Minibinder designs against cobyric acid synthase

The target was cobyric acid synthase from Pseudomonadota, possibly a single domain of it.

Target sequence: MNDALPFDPVSAAPRRARRLMVQGTGSDVGKSLLVAGLARAYARRGLVVQPFKAQNMSNNAAVAGEAEGGGSGEIGRAQALQARAAGVPRSVHQNPVLLKPDSDVDAQVVLRGRVLGRWPAAGYQQLKPRLLPAGGGLERLSQQADLVLIEGAGCGAEAYLRPQDISNMGLAEAAALPVLLLGDESRGGVTAAAIGHHTLWSASERARVAGVLVNKFRGDPAVFAPAAAQIEAATGWPVR

Starting binder: QKYVFFNLDGDDDDDDEEFLKAIYEMLKFIFKVLLKYFGDDFLDDIEFDPEDFREFRRFLKELYDEFDDDDD

In silico complex, binder last:
């Protein structure tokens, strides 16, 4: 007997949302604030905007709806604030994977509000890529929004983080996302970081990058202009 | 003026016009990126009013104090 359901979540109608990922040259470059600002700006112009981040630690989680099995789950606080900026309700789909530290060596893995179990770090790294294609999450938001703004994690090109990556270029490649690379001028080294990312990325990953943004700028733009030109010459990426 | 850089957590009393100009140009750039990758289905000329960002600058400062660097 073939009693197929009248709908198939995996084969839903073509997405109409535009999707854009913000990755950083490192931690604390301002990814979360930039995504919140963009979400607010576009929402004020009438777009339905959804924030997204694949994975967070549950150090500072907020209550969110649409948990698998019903009821409430949790998302990272940054995504909760980004949802507030966009004027949309908090949803587990905005941050599907949470790691809840449970001891010094283990964490609970929570997927869209459902506890999957406890894993040590190495076991989680093996599990992680299998979580990326799990229905819901980014696909669900893409069917609801005009624009989905996706926040990457940490440094997108860090070599020890690239295997089994679901947060940065692993996601961007799987979902065909254009990427903006956000750098931090205040600590120096943004030129080397951007060029280093280009060097460490494959040709297909480099092609995802639509531009480099420079945050935390202080001082005279004319003094920094040669560094921006150096980035553009070395990478082919526009710098703003 | 080819390069326009920004500072989301800059000082309150620094040049508001320079901040708003920087944010406006960043948004125009991002709009062009979206148009390039997704075509003109991104309806209407989305023009960002600098006033949208004066209010949002204060909102960003509120958010900045609330962020404990979820990613960092």
């Amino acid at each position: 007997m073939n009693d197929a359901l009248p709908f198939d979540p995996v084969s839903a109608a073509p997405r109409r949302a535009r999707r854009l990922m913000v990755q950083g040259t490192g931690s604390d470059v301002g990814k979360s604030l930039l995504v919140a600002g963009l979400a607010r700006a576009y929402a004020r112009r009438g777009l339905v905007v959804q924030p997204f981040k694949a994975q967070n630690m549950s150090n500072n989680a907020a209550v969110a709806g649409e948990a698998e099995g019903g009821g409430s789950g949790e998302i990272g606080r940054a995504q909760a604030l980004q949802a507030r900026a966009a004027g949309v309700p908090r949803s587990v789909h905005q941050n599907p994977v949470l790691l809840k530290p449970d001891s010094d060596v283990d964490a609970q893995v929570v997927l869209r509000g459902r506890v999957l179990g406890r894993w040590p770090a190495a076991g989680y790294q093996q599990l992680k890529p299998r979580l990326l294609p799990a229905g819901g999450g980014l696909e669900r938001l893409s069917q609801q929004a005009d624009l989905v703004l996706i926040e990457g994690a940490g440094c997108g090109a860090e070599a020890y983080l690239r295997p089994q990556d679901i947060s940065n270029m692993g996601l961007a490649e799987a979902a065909a996302l254009p990427v903006l690379l956000l750098g931090d001028e205040s600590r120096g080294g943004v030129t080397a970081a951007a060029i280093g990312h280009h060097t460490l990325w494959s040709a297909s990953e480099r092609a995802r990058v639509a531009g480099v943004l420079v945050n935390k700028f202080r001082g005279d733009p004319a003094v920094f202009a040669p560094a921006a030109a150096q980035i553009e010459a070395a990478t082919g990426w526009p710098v703003r | 003026q080819k390069y326009v850089f920004f500072n989301l957590d800059g000082d309150d009393d620094d040049d508001d016009e320079e901040f708003l100009k920087a944010i406006y140009e960043m948004l125009k750039f991002i709009f062009k990126v979206l148009l390039k990758y997704f075509g003109d289905d991104f309806l209407d000329d989305i023009e960002f009013d600098p006033e949208d960002f004066r209010e949002f600058r204060r909102f960003l400062k509120e958010l900045y104090d609330e962020f404990d660097d979820d990613d960092d």

All structures and effects on binding described here were computational predictions, not measurements.

1. Next to the starting binder, which served as the first template, E47D+D52E+E55I was predicted to bind worse. In the template, the Glu47 backbone hydrogen-bonded to target Arg45, Asp52 in helix 2 formed salt bridges with target Arg44 and Arg45, and Glu55 grazed target Arg40 and Arg44. The variant could not be placed reliably, so disruption at this arginine patch was only a possible cause.

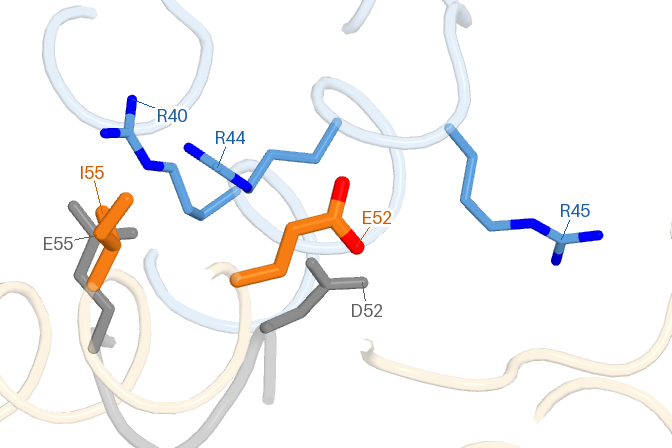
D52E and E55I near target Arg40, Arg44 and Arg45, with old side chains in gray, new ones in orange and target residues in blue. Throughout, dashed lines are the polar contacts of just the one model drawn; some don't hold up in repeat predictions, and the text doesn't count them.

2. F5Y+F59I+D68Y was expected to weaken the complex greatly. The template's Phe5, in the N-terminal loop, nestled among target Val214, Phe217, Pro221, Phe224, Ala228 and Arg240. Its Phe59 rested on target Arg40 and Ala85, while its Asp68 made little contact. No dependable pose emerged to show which change did the damage.

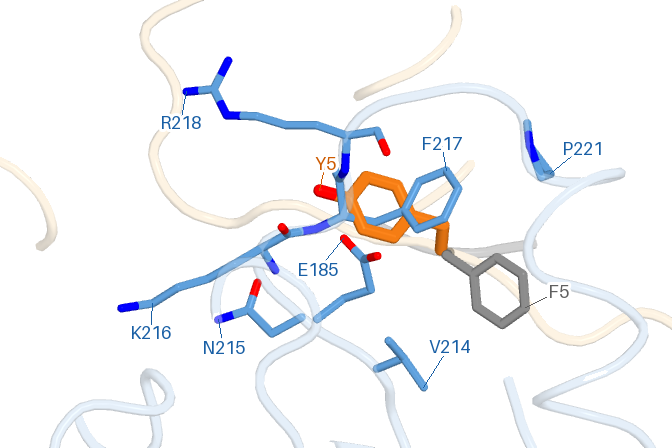
F5Y, laid onto the template's pose, with target Glu185, Val214, Asn215, Lys216, Phe217, Arg218 and Pro221.

3. For V4F+L34F+Y64K, computed binding rose by a large margin. In binder helix 1, Phe34 kept the leucine's contacts with target Leu20 and Leu147 and also reached target Arg18. Binder position 4 stayed marginal, and Lys64 gave up most of the tyrosine's contact with target Leu33. The larger ring at 34 may have covered the target's strands better, but the changes were not separated and contacts also shifted elsewhere. This design became the template.

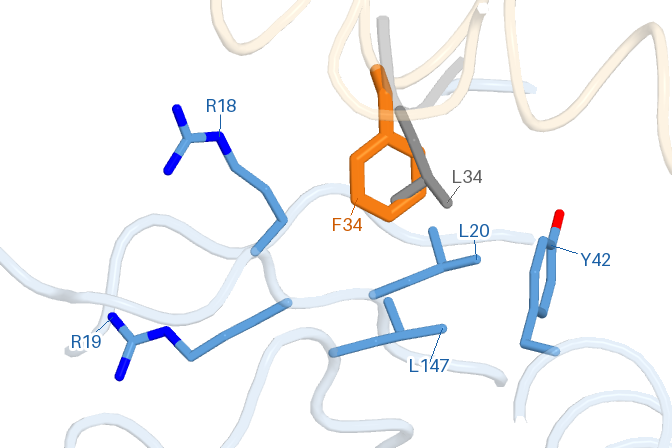
L34F with target Arg18, Arg19, Leu20, Tyr42 and Leu147.

4. With E66F in the binder, predicted binding worsened. Glu66, in the C-terminal loop, had lain against target Leu81 and made a backbone hydrogen bond to target Arg77. Phenylalanine only brushed both, which suggested that the loop lost an attachment without finding a place to bury the ring. The template was kept.

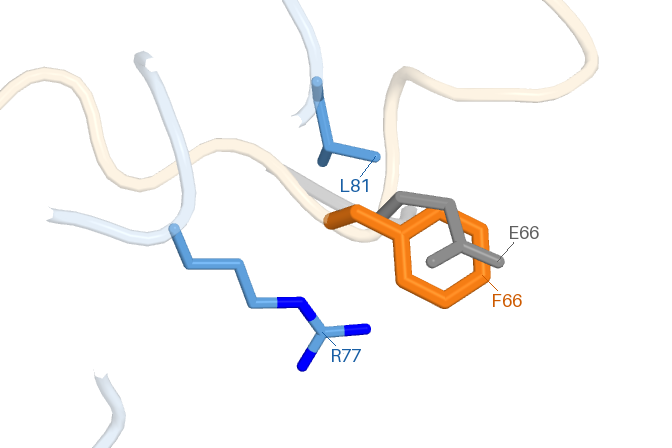
E66F with target Arg77 and Leu81.

5. Versus the template, F34E+Y37D+D71T was modelled as a much weaker binder. Glu34 abandoned the ring's contacts with target Arg18, Leu20 and Leu147 for target Pro178. Asp37 gained a salt bridge to target Arg18 but lost the tyrosine's packing and its hydrogen bonds to the target backbone. In the tail, Thr71 lost salt bridges to target Lys31 and Lys53. Both the charges on a nonpolar face of helix 1 and the loosened tail were plausible causes, and no change was retained.

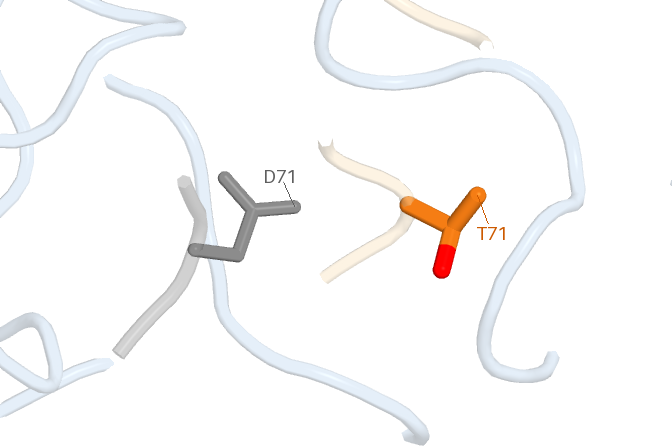
D71T, with the old binder laid onto the new pose and no target residue close enough to draw.

6. Compared with the template, L60V was predicted to bind better. This helix 2 residue sat against target Leu33 both before and after. Elsewhere, binder Phe56 lost contact with target Ala41 and binder Asp70 approached the like-charged target Asp28, so the contacts did not explain the gain. The shorter side chain may simply have fitted more easily. L60V was carried into the template.

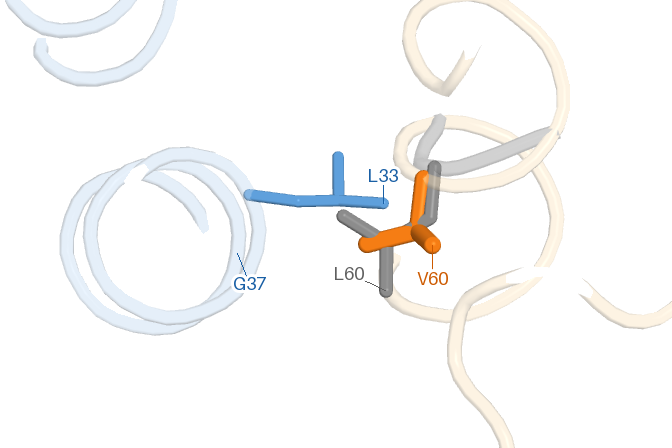
L60V with target Leu33 and Gly37.

7. Y3R was expected to weaken the complex. Binder Tyr3 had lain across target Ala225, Ala228, Glu232 and Val239, with a hydrogen bond to the glutamate. Arginine formed a salt bridge with that glutamate and a hydrogen bond to the Val239 backbone, but packed less widely and came near the positive target Arg240. Binder Lys2 also lost its own bridge to Glu232, so the new ion pair apparently just replaced an old one. The change was dropped.

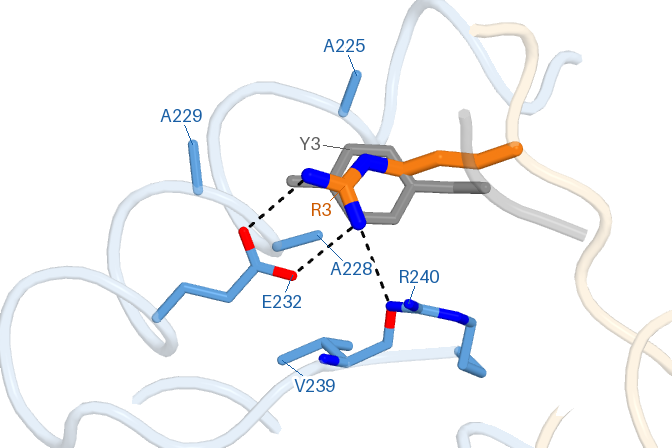
Y3R with target Ala225, Ala228, Ala229, Glu232, Val239 and Arg240.

8. For F59A, computed binding stayed about the same. Alanine in helix 2 still touched target Arg40 but no longer reached target Ala36 or Ala85, and binder Phe67 lost some packing too. New contacts, including binder Glu51 with target Arg44 and binder Glu55 with target Arg40, may have compensated. The ring seemed dispensable, although the template kept it.

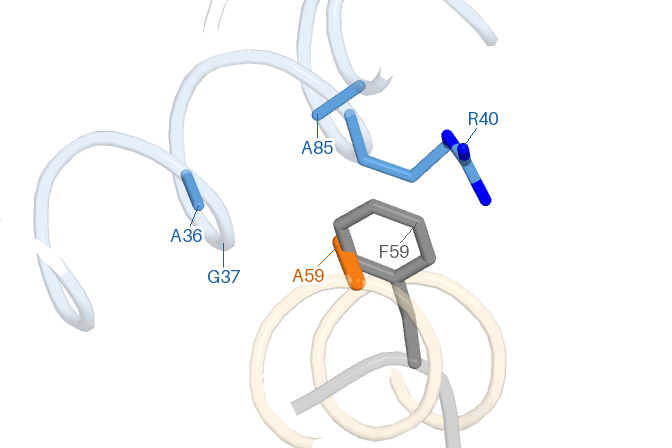
F59A with target Ala36, Gly37, Arg40 and Ala85.

9. With I30N in the binder, predicted binding worsened sharply. Ile30 had pointed from helix 1 into a cluster of target leucines, Leu20, Leu38 and Leu180, and the variant had no reliable pose. An amide buried there would shed water without finding side chains to hydrogen-bond with, which probably explained the cost of this single change. Isoleucine stayed.

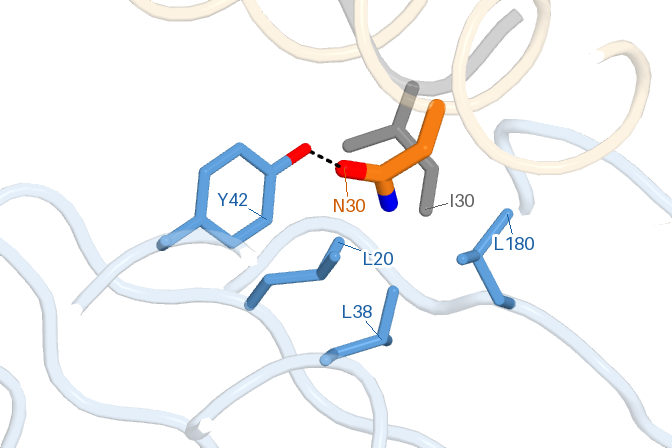
I30N with target Leu20, Leu38, Tyr42 and Leu180.

10. Against the template, D40E+F42Y+D69E was modelled as the weaker binder. In the loop after helix 1, Glu40 lost the aspartate's salt bridge to target Arg18. Binder Tyr42 hydrogen-bonded to the backbone of target Arg16 and Asp146, but gave up the phenylalanine's packing against target Arg18 and Leu47. Binder Glu69 remained beside the like-charged target Asp28. The new hydrogen bonds seemingly did not repay the losses, and the template stood.

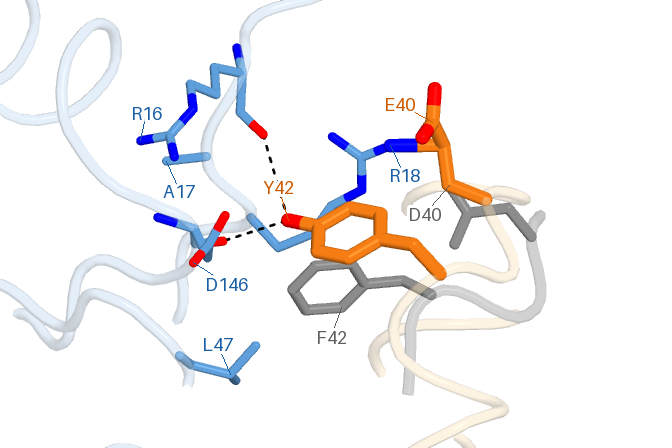
F42Y and D40E with target Arg16, Ala17, Arg18, Leu47 and Asp146.

11. F5W+F67L+D71L was expected to leave the complex far weaker. Of the pocket around binder Phe5, tryptophan retained only target Phe217. Leu67 kept target Leu81 but lost target Ser32, Leu33, Ala36 and Ala78. Leu71 made no lasting contact, whereas the aspartate had paired with target Lys31 and hydrogen-bonded to target Ser27 and the Gly154 backbone. All three sites lost contacts, so none could be singled out, and the design was set aside.

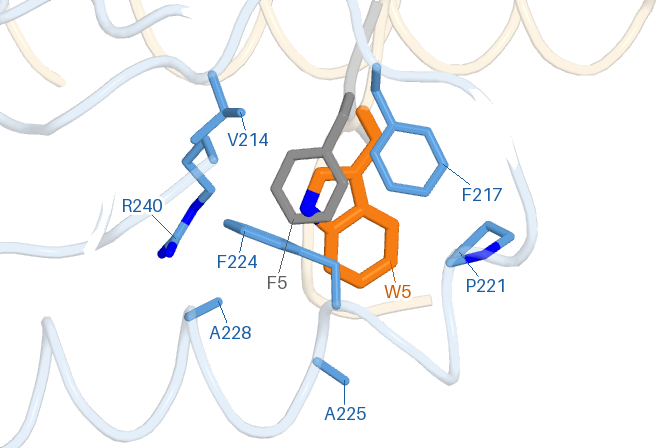
F5W with target Val214, Phe217, Pro221, Phe224, Ala225, Ala228 and Arg240.

12. For L43I+F56Y+F59Q, computed binding fell steeply. Ile43 kept target Tyr42 and added target Leu47. Binder Phe56 had lain on target Gly37 and Leu38, but tyrosine moved to target Ala36, Arg40, Leu81 and Ala85, largely the former site of binder Phe59. Gln59 met target Leu81 instead. This suggested that helix 2 had slipped. Since alanine had been tolerated at 59, loss of that ring alone was an unlikely cause. The template was unchanged.

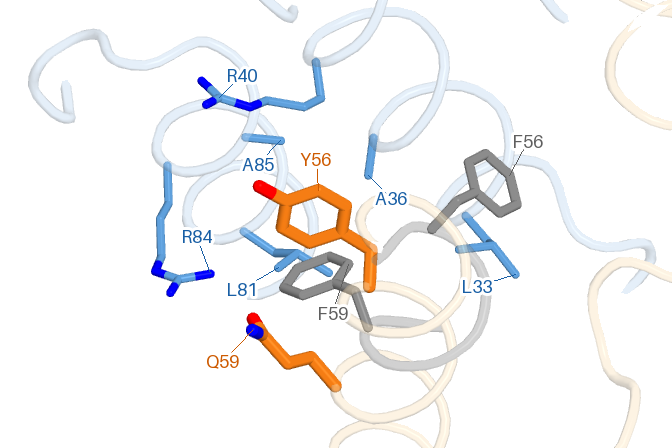
F56Y and F59Q, with the old binder laid onto the new pose, beside target Leu33, Ala36, Arg40, Leu81, Arg84 and Ala85.

13. Next to the template, F5Y alone was predicted to bind far worse. Tyrosine hydrogen-bonded to the backbone of target Phe217 and lay against that residue and Arg218, leaving target Val214, Pro221, Phe224 and Arg240. Neighbouring binder Phe6 lost packing with target Leu182 and Leu213 and its backbone pairing with target Val214. The mostly nonpolar pocket apparently did not accept a hydroxyl, which may also have contributed in design 2. Phe5 was kept.

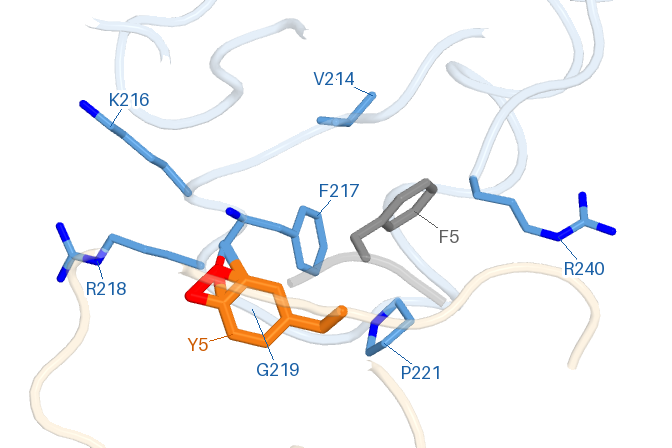
F5Y with target Val214, Lys216, Phe217, Arg218, Gly219, Pro221 and Arg240.

14. Y3R+F5L+F34L was expected to weaken the complex. Arg3 again paired with target Glu232 while binder Lys2 lost that bridge. Leu5 reached only target Phe217 and Phe224, and Leu34 only target Leu147. The leucines covered less than the rings had, but Y3R alone had already been unfavorable, so their share was uncertain. None of the changes was adopted.

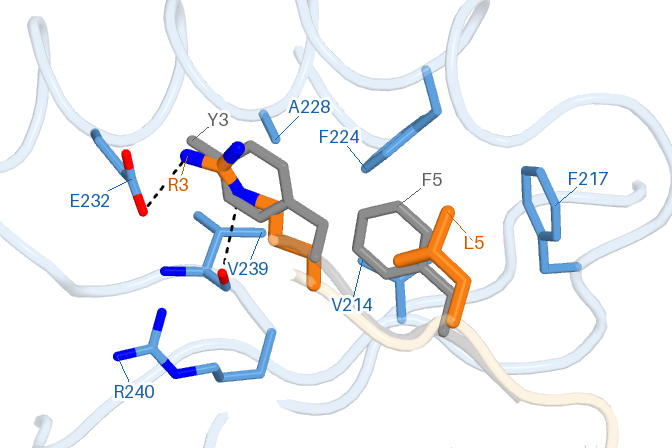
Y3R and F5L with target Val214, Phe217, Phe224, Ala228, Glu232, Val239 and Arg240.

15. With K2R+Y3E+L8V in the binder, predicted binding worsened greatly. Arg2 lost the salt bridge to target Glu232, and Glu3 kept only target Ala225. Val8 preserved contact with target Leu34 and Asn215, including the backbone hydrogen bond, but no longer reached target Leu33. An acid near target Glu232 and a shorter side chain at 8 could both have loosened the N-terminal loop. The template remained.

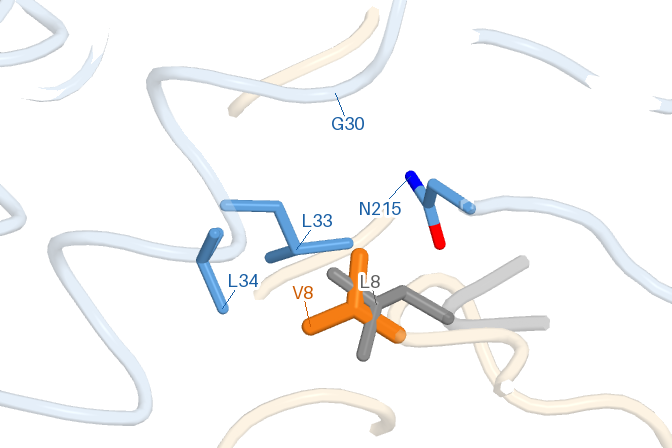
L8V with target Gly30, Leu33, Leu34 and Asn215.

16. Versus the template, F38L+I46A+D70G was modelled as a far weaker binder. Leu38 held on to target Arg18 but lost target Pro178. Ala46 scarcely reached target Arg45, where isoleucine had covered both it and Leu47. Gly70 removed a negative charge near target Asp28, but any relief was apparently outweighed by lost packing or added flexibility. These changes were not kept.

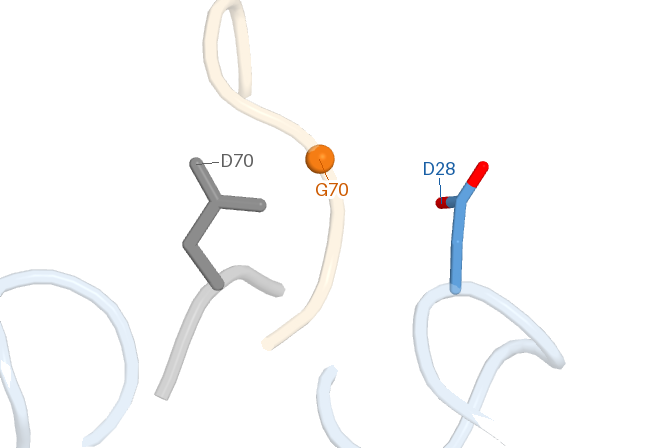
D70G near target Asp28, with the old binder laid onto the new pose.

The best design overall was design 6, which carried V4F+L34F+L60V+Y64K relative to the start. It was predicted to bind far better than the starting binder, with a confidently modelled interface.

Final binder: QKYFFFNLDGDDDDDDEEFLKAIYEMLKFIFKVFLKYFGDDFLDDIEFDPEDFREFRRFVKELKDEFDDDDD

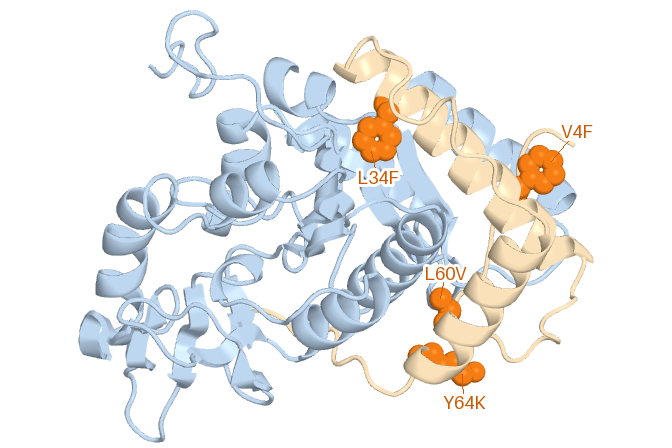
The whole final complex, with the target in pale blue, the binder in pale orange and the side chains that differ from the start as orange spheres.

The predictions favored a binder with closely fitted nonpolar side chains along an extended interface. Single changes gave the clearest support to phenylalanine at binder position 5, in the pocket around target Phe217 and Phe224, and to a nonpolar residue such as isoleucine at 30, among the target's leucines. They also favored tyrosine over arginine at 3, valine over leucine at 60 and glutamate over phenylalanine at 66, while position 59 did not need its ring.

Combined changes gave less certain support to the binder's aromatic residues at 34, 37, 38, 42, 56 and 67, and to its Leu8 and Ile46. The same held for charge pairing of binder Lys2, Asp40, Asp52 and Asp71 with, respectively, target Glu232, Arg18, the Arg44 and Arg45 pair, and Lys31. The predictions argued against placing polar groups in the nonpolar sites, trimming several packed side chains at once, and giving up existing packing for a new hydrogen bond or salt bridge.